Reading a nanobody interface on a PPM-type phosphatase domain

The target was a PPM-type phosphatase domain-containing protein from Opitutae, and the sequence used may represent just one of its domains.

Target sequence: MFITAQAAYYCYRDRTFKLASAGHCPAFLSRPNESFPEQLNAEGLPLGIQSDYIYEERLFKLFEGDRLVFITDGIYGAENQAGEMLGLSGFARYLPQIWQGGFEEVPENALAVVATHAQGGASQDDKTLLALEVL

The binder was a nanobody of 121 residues. Numbering runs sequentially along each chain and follows no antibody scheme.

Starting nanobody: QVQLVESGGGLVQAGGSLRLSCAASGFTSSDIVVHWYRQAPGKEREWVAAIEWIDGSTHYADSVKGRFTISRDNAKNTVYLQMNSLKPEDTAVYYCNVQEFLSDDYWSNYWGQGTQVTVSS

Modelled complex:
């Protein structure tokens, strides 16, 4: 039995963000004045595969106005009637729309994107999204 | 080499119309989304509209719904933004952006150099 996980730490004082991942999908970083979202990733085995595995941290600098979105496989794995997953790229193409109304609208907008893709398809897994905005 | 060329910007009175064009070439994938963004002086770049290249699906920011229409001409590899009922608040540099999806794990973004739209009251 395998479990995927991510752990993140943000230091307010120096705006340093640390990420470690156990086989979890990348997070998405959107900067206010830059191009489309970057994937933030850290390589690592899922939990339960190797008991003495050492996970590396990836370090990122965050700035005021940066936006992060973390998702689970219930989101990118949502299938339409043809059995096609939304995918990481499918989710990423809608991030401008998901963020358009500001931070508070992100969960509703993200679920609407998933629901539109999955129209008529099976809803199989729990859908979890975490949105963060750096003040 | 990917190239994006915007045109059609200018000075227009409030209530008027303009049509912007983005001629796009050099992509290796047909899985692309063409966006328009805009940036007013001293403000952050704001998403305006998007069109999916393959199926022509369109999406709009709430601030422009009903006034702006994004469309494409596949034969000319060109995307248009028809802007009607223009307001002084629409004054900005408008940028064409293409998001090219090469795989589920890999995509690229390309930006044009921008075209100025000025709406006078």
């Amino acid at each position: 039995m395998f479990i995927t996980a991510q752990a993140a730490y943000y230091c307010y004082r120096d705006r340093t963000f640390k990420l470690a991942s156990a086989g979890h999908c990348p997070a998405f970083l959107s900067r206010p004045n830059e191009s489309f979202p970057e994937q933030l990733n850290a390589e690592g085995l899922p939990l339960g595969i190797q008991s003495d595995y050492i996970y590396e941290e990836r370090l990122f600098k965050l700035f005021e106005g940066d936006r992060l979105v973390f998702i689970t496989d219930g989101i990118y794995g949502a299938e339409n009637q043809a059995g096609e997953m939304l995918g990481l790229s499918g989710f990423a193409r809608y991030l401008p729309q998901i963020w358009q109304g500001g931070f508070e609208e992100v969960p509703e907008n993200a679920l609407a994107v998933v629901a539109t893709h999955a129209q008529g398809g099976a809803s199989q897994d729990d859908k979890t999204l975490l949105a963060l905005e750096v003040l | 080499q990917v190239q994006l060329v915007e045109s059609g910007g200018g000075l227009v009175q409030a209530g008027g119309s303009l049509r912007l064009s983005c001629a796009a070439s050099g992509f290796t994938s047909s899985d692309i989304v063409v966006h328009w963004y805009r940036q007013a002086p001293g403000k952050e770049r704001e998403w305006v509209a998007a069109i999916e290249w393959i199926d022509g699906s369109t999406h709009y920011a709430d601030s422009v719904k009903g006034r702006f229409t994004i469309s494409r001409d596949n034969a000319k590899n060109t995307v248009y933004l028809q802007m009607n009922s223009l307001k002084p608040e629409d004054t900005a540099v408008y940028y064409c952006n293409v998001q090219e999806f090469l795989s589920d794990d890999y995509w690229s973004n390309y930006w044009g150099q921008g075209t100025q739209v000025t709406v006078s009251s």

The site on the target centered on a helical stretch from L88 to Q97, flanked by loop residues G87 and Q100. It extended to the loop from N33 to P37 and to strand residues including F28 and Q39. Every structure here was modelled, and every verdict on binding came from a calculation on the predicted interface, with nothing measured. All changes were made in the nanobody, and each mutant was compared with its parent, the best design up to that point.

The first mutant, D104→T in CDR3, was predicted to bind worse. The aspartate had packed against target G87 and L88 and hydrogen-bonded to L88 and S89, including their backbone. A carboxylate suits the exposed backbone NH groups at the start of a helix, and the shorter, uncharged threonine was probably a poor substitute. The mutant could not be placed on the target with confidence, so its own contacts were unknown.

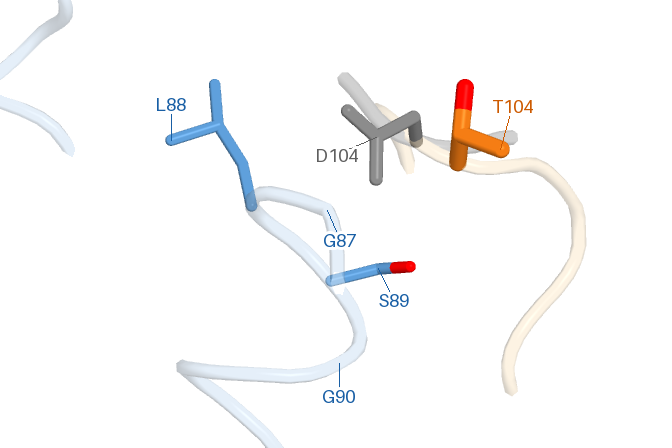
D104→T beside target G87, L88, S89 and G90, with the old side chain in gray, the new one in orange and target residues in blue. Each close-up shows one of several predicted models, with close polar atoms joined by dashes; a bond that most other predictions lack is treated as absent in the text.

With D31→W in CDR1, predicted binding was far weaker. D31 had formed a salt bridge with target R93, as had the nanobody's E52. Tryptophan can stack on arginine, but no reliable pose emerged here. Losing the charge, adding bulk, or both could have been responsible.

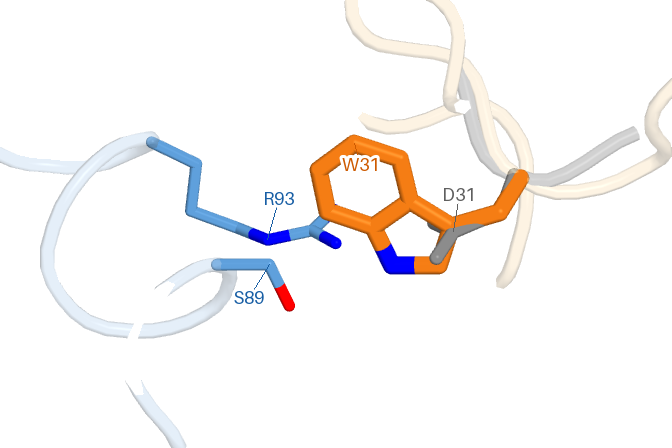
D31→W near target S89 and R93, with the mutant laid onto the parent's pose.

F101→Y in CDR3 ranked far worse. The phenylalanine had packed against target S89 and R93, and the tyrosine version had no dependable pose. Since the two differ only by a hydroxyl, the ring may have occupied a spot with no room or partner for a polar tip.

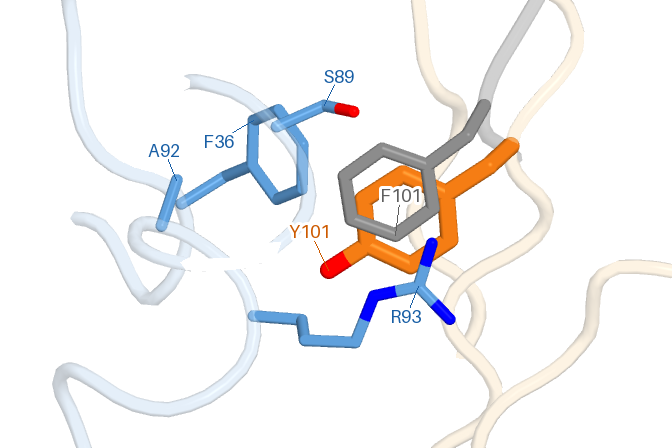
F101→Y with target F36, S89, A92 and R93.

Two CDR3 changes together, D105→A and N109→R, were predicted to destabilize the complex greatly. D105 had hydrogen-bonded through its backbone to target Q39, while N109 had rested on target S35 and F36. Alanine keeps the backbone but removes a charge, and arginine adds a long, positive side chain. With the placement uncertain and both changes made at once, neither could be singled out.

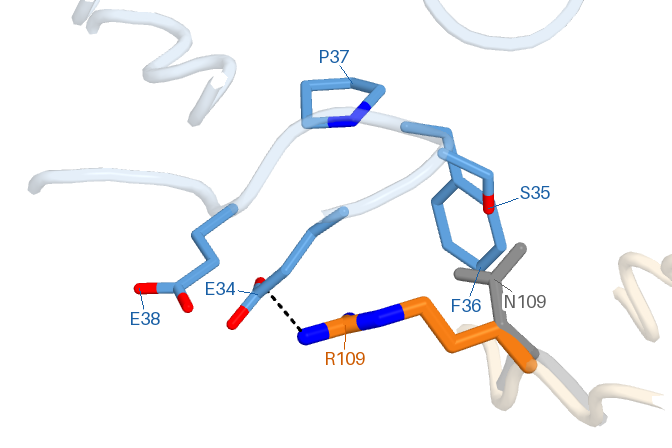
N109→R beside the target segment from E34 to E38.

N109→G alone was predicted to bind better. The asparagine's packing on target S35 and F36 gave way to a hydrogen bond from the glycine backbone to S35. Nearby, the nanobody's W107 gained packing on target F36 and P37. Removing the side chain apparently let CDR3 settle closer to this target loop. The mutant became the parent.

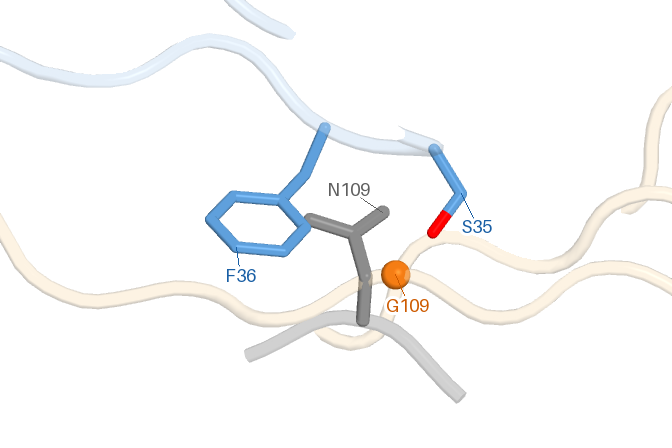
N109→G next to target S35 and F36.

N97→T, at the base of CDR3, left predicted binding about the same. The asparagine had hydrogen-bonded to the backbone of target S35, whereas threonine packed against that residue. Elsewhere, nanobody R45 gained a hydrogen bond to the backbone of target N33 and nanobody Q99 packed on target F36, but G109 lost its bond to S35. The gains and losses seemed to cancel, and the parent kept N97.

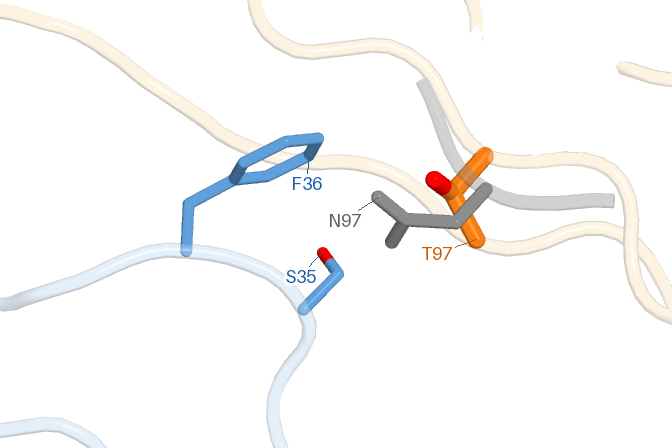
N97→T next to target S35 and F36.

The mutant combining D31→Y and D105→N was expected to be a far weaker binder. It removed the charge that paired with target R93 and neutralized the residue whose backbone bonded to target Q39, and its pose was unreliable. The result echoed the earlier aromatic replacement of D31, though a contribution from position 105 could not be excluded.

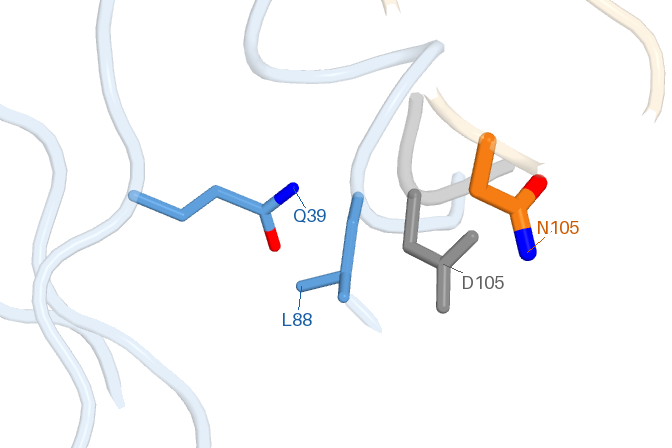
D105→N near target Q39 and L88, with the mutant laid onto the parent's pose.

Q99→P together with G109→N ranked far worse and could not be positioned with confidence. Q99, in CDR3, had only grazed target S35, F36, P37 and R93, while G109 had bonded to S35. Because asparagine at 109 restored the starting residue, this mutant was simply the starting design with a proline at 99. That pointed to the proline for the loss of a defined pose, perhaps because it restricts the backbone and lacks an NH.

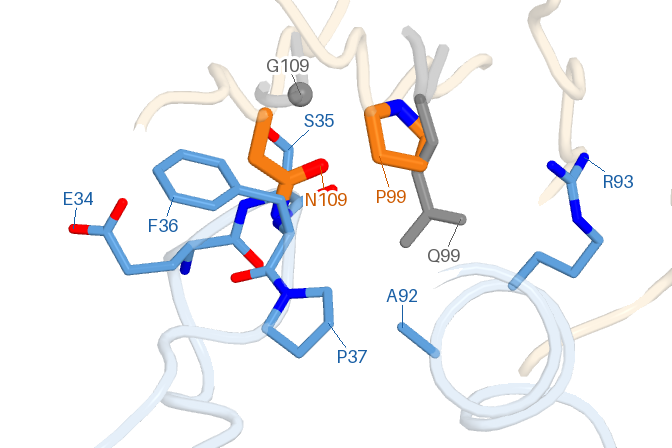
Q99→P and G109→N near target E34 to P37, A92 and R93, with the mutant laid onto the parent's pose.

Predicted binding was much weaker for F101→W. In place of the phenylalanine's packing on target S89 and R93, there was again no trustworthy arrangement to inspect. Tyrosine and tryptophan are both larger than phenylalanine and both carry a polar group, so the two results suggested a snug space suited to a plain ring.

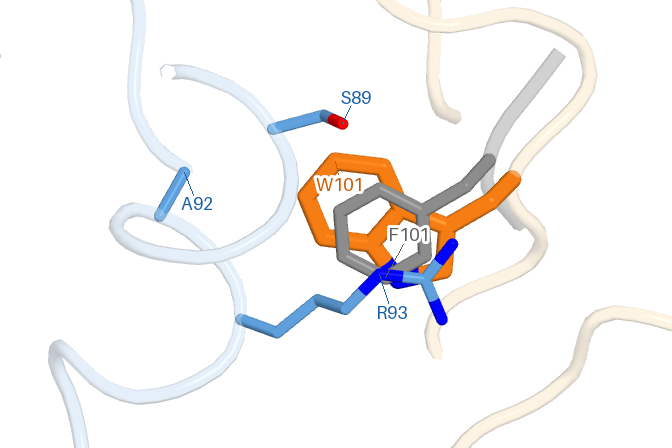
F101→W with target S89, A92 and R93.

H35→V in CDR1 was predicted to destabilize the complex severely. The histidine had packed on target P96, a natural partner for a flat ring. The short, branched valine may have been unable to span that gap, although the uncertain pose left this unconfirmed.

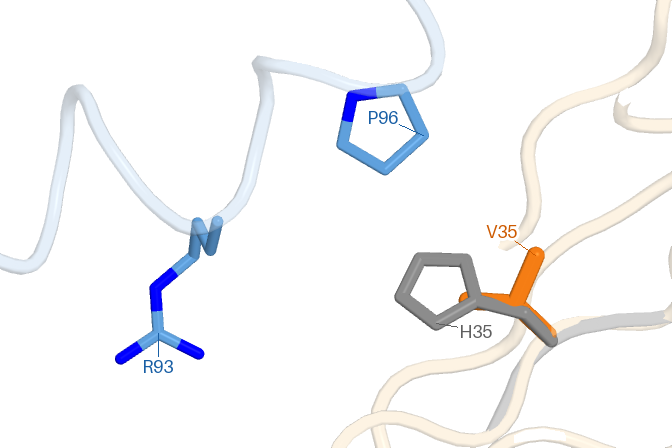
H35→V near target R93 and P96, with the mutant laid onto the parent's pose.

H59→W in CDR2 was expected to make a stronger binder. In the parent, the histidine made only marginal contact with target Y94 and Q97, less than it had in the starting design. Tryptophan packed on both and hydrogen-bonded to Q97. Its broader ring plausibly covered this face of the helix more fully, and the change was carried forward.

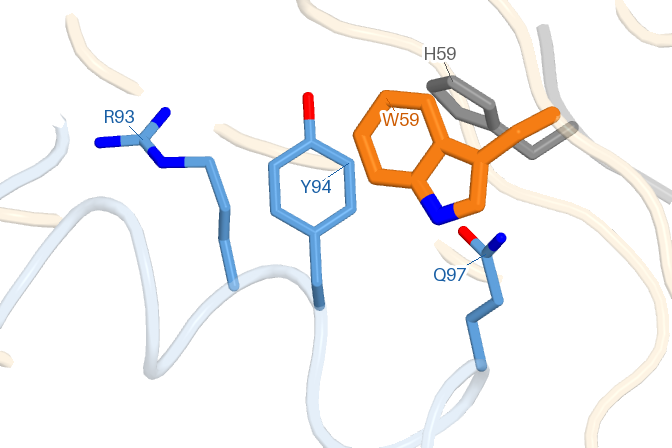
H59→W against target R93, Y94 and Q97.

G109→F ranked far below the parent. Glycine had brought its backbone within bonding distance of target S35, and the phenylalanine mutant had no well-defined pose. Glycine had now outranked both asparagine and phenylalanine, and the mutant containing arginine had also fared poorly, all consistent with little room for a side chain here.

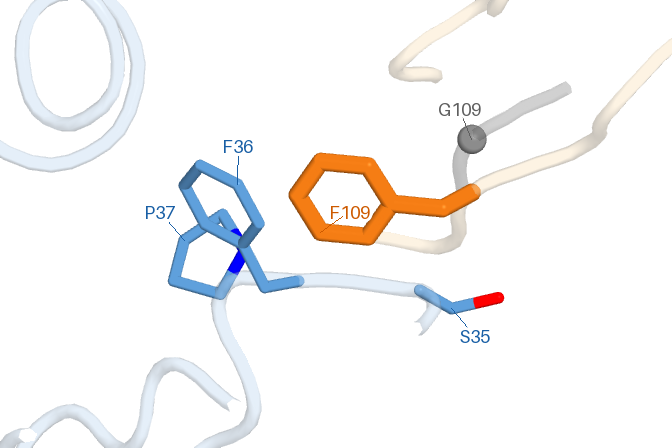
G109→F beside target S35, F36 and P37.

H35→Y and Q99→M, made together, were predicted to stabilize the complex. Tyrosine kept the histidine's packing on target P96 and added a hydrogen bond to the backbone of target R93. Methionine, flexible and nonpolar, packed on target F36 and P37, which glutamine had only brushed. Meanwhile W59 lost its hydrogen bond to target Q97. Both new side chains looked well matched, but their separate contributions were unknown. This double mutant became the parent.

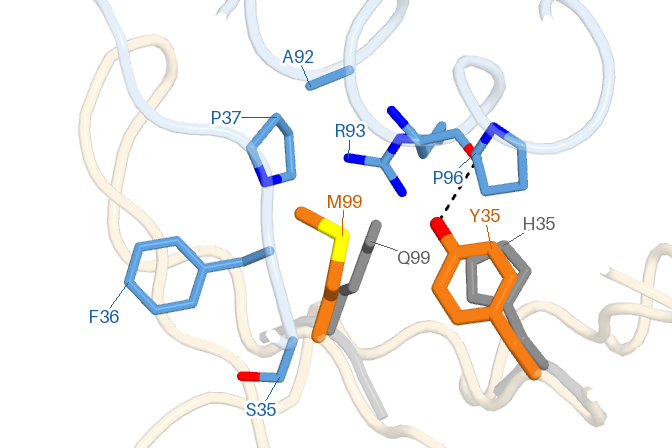
H35→Y and Q99→M among target S35, F36, P37, A92, R93 and P96.

V33→D in CDR1 was predicted to bind far worse. Valine had packed on target R93, and aspartate kept that contact while adding a salt bridge, so the contacts alone did not explain the drop. One possibility was that R93 already had acidic partners in nanobody D31 and E52, and another carboxylate brought repulsion and a cost for shedding water. An extra salt bridge on a model need not mean a better interface.

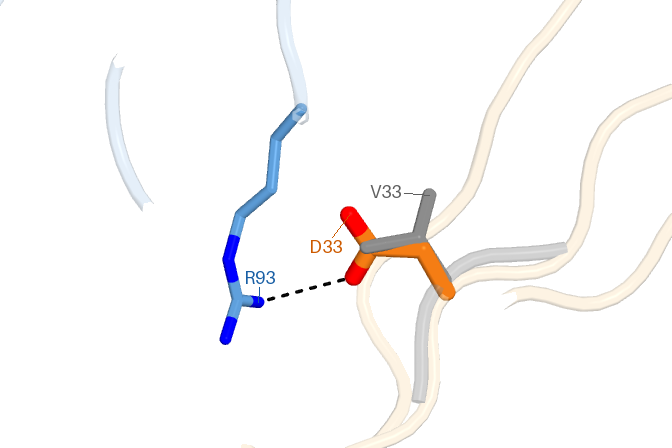
V33→D beside target R93.

For Y35→L, predicted binding was weaker. Leucine still packed on target P96 but could not make the tyrosine's hydrogen bond to the R93 backbone. Nanobody M99 also shifted, leaving target F36 and P37 for R93. Along with the valine result, this suggested that position 35 benefited from a ring with a polar group more than from a purely aliphatic side chain.

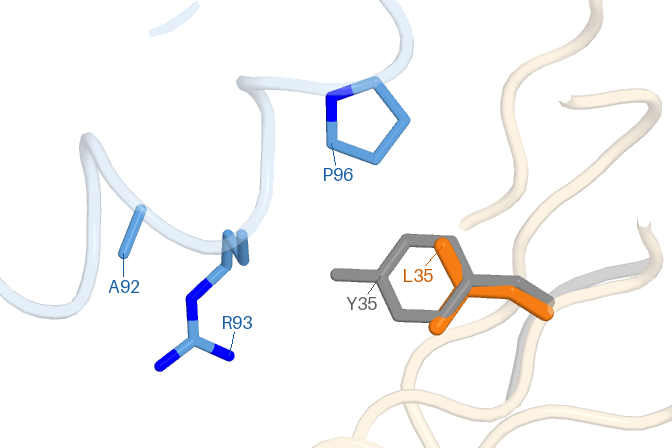
Y35→L with target A92, R93 and P96.

W59→H, a return to the starting residue, ranked worse. Histidine packed on target Y94 and Q97, as tryptophan had, and restored the hydrogen bond to Q97. A close approach of like charges, between nanobody E44 and target E133, also disappeared. Those contacts did not account for the outcome, but the two comparisons at position 59 agreed in favoring tryptophan, probably for its larger surface. The parent was retained.

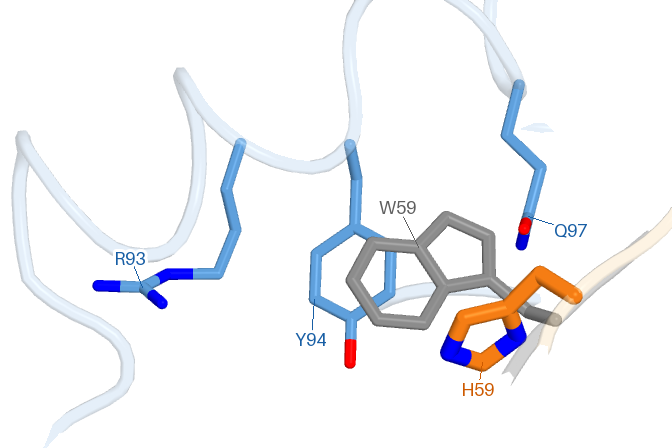
W59→H against target R93, Y94 and Q97.

The best design overall therefore carried H35→Y, H59→W, Q99→M and N109→G. It ranked far better than the starting nanobody, and its interface was predicted with confidence.

Final nanobody: QVQLVESGGGLVQAGGSLRLSCAASGFTSSDIVVYWYRQAPGKEREWVAAIEWIDGSTWYADSVKGRFTISRDNAKNTVYLQMNSLKPEDTAVYYCNVMEFLSDDYWSGYWGQGTQVTVSS

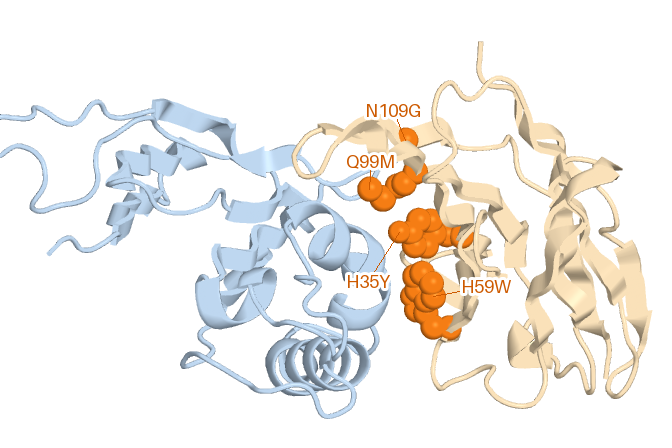
The whole final complex, with the target in pale blue, the nanobody in pale orange and side chains that differ from the start as orange spheres.

Against this target, the predictions favored a binder that surrounded R93 with a mix of charge and packing: acidic D31 and E52, nonpolar V33, and the plain ring of F101. They favored an aspartate at binder position 104, bonding to target L88 and S89 at the start of the helix. Farther along the helix they preferred aromatic side chains, with tyrosine at 35 lying on target P96 and reaching the R93 backbone, and tryptophan at 59 covering target Y94 and Q97.

At the target loop from S35 to P37, the predictions favored a close approach by glycine at binder position 109. The best design also packed M99 and W107 on target F36 and P37, though methionine was never tested alone. W107 and the framework residues W47 and W111 contributed packing throughout but were never varied.

The changes to avoid, on these predictions, were an aromatic in place of D31, another acid at 33, an aliphatic residue at 35, proline at 99, a larger or more polar ring at 101, threonine at 104, and bulk at 109.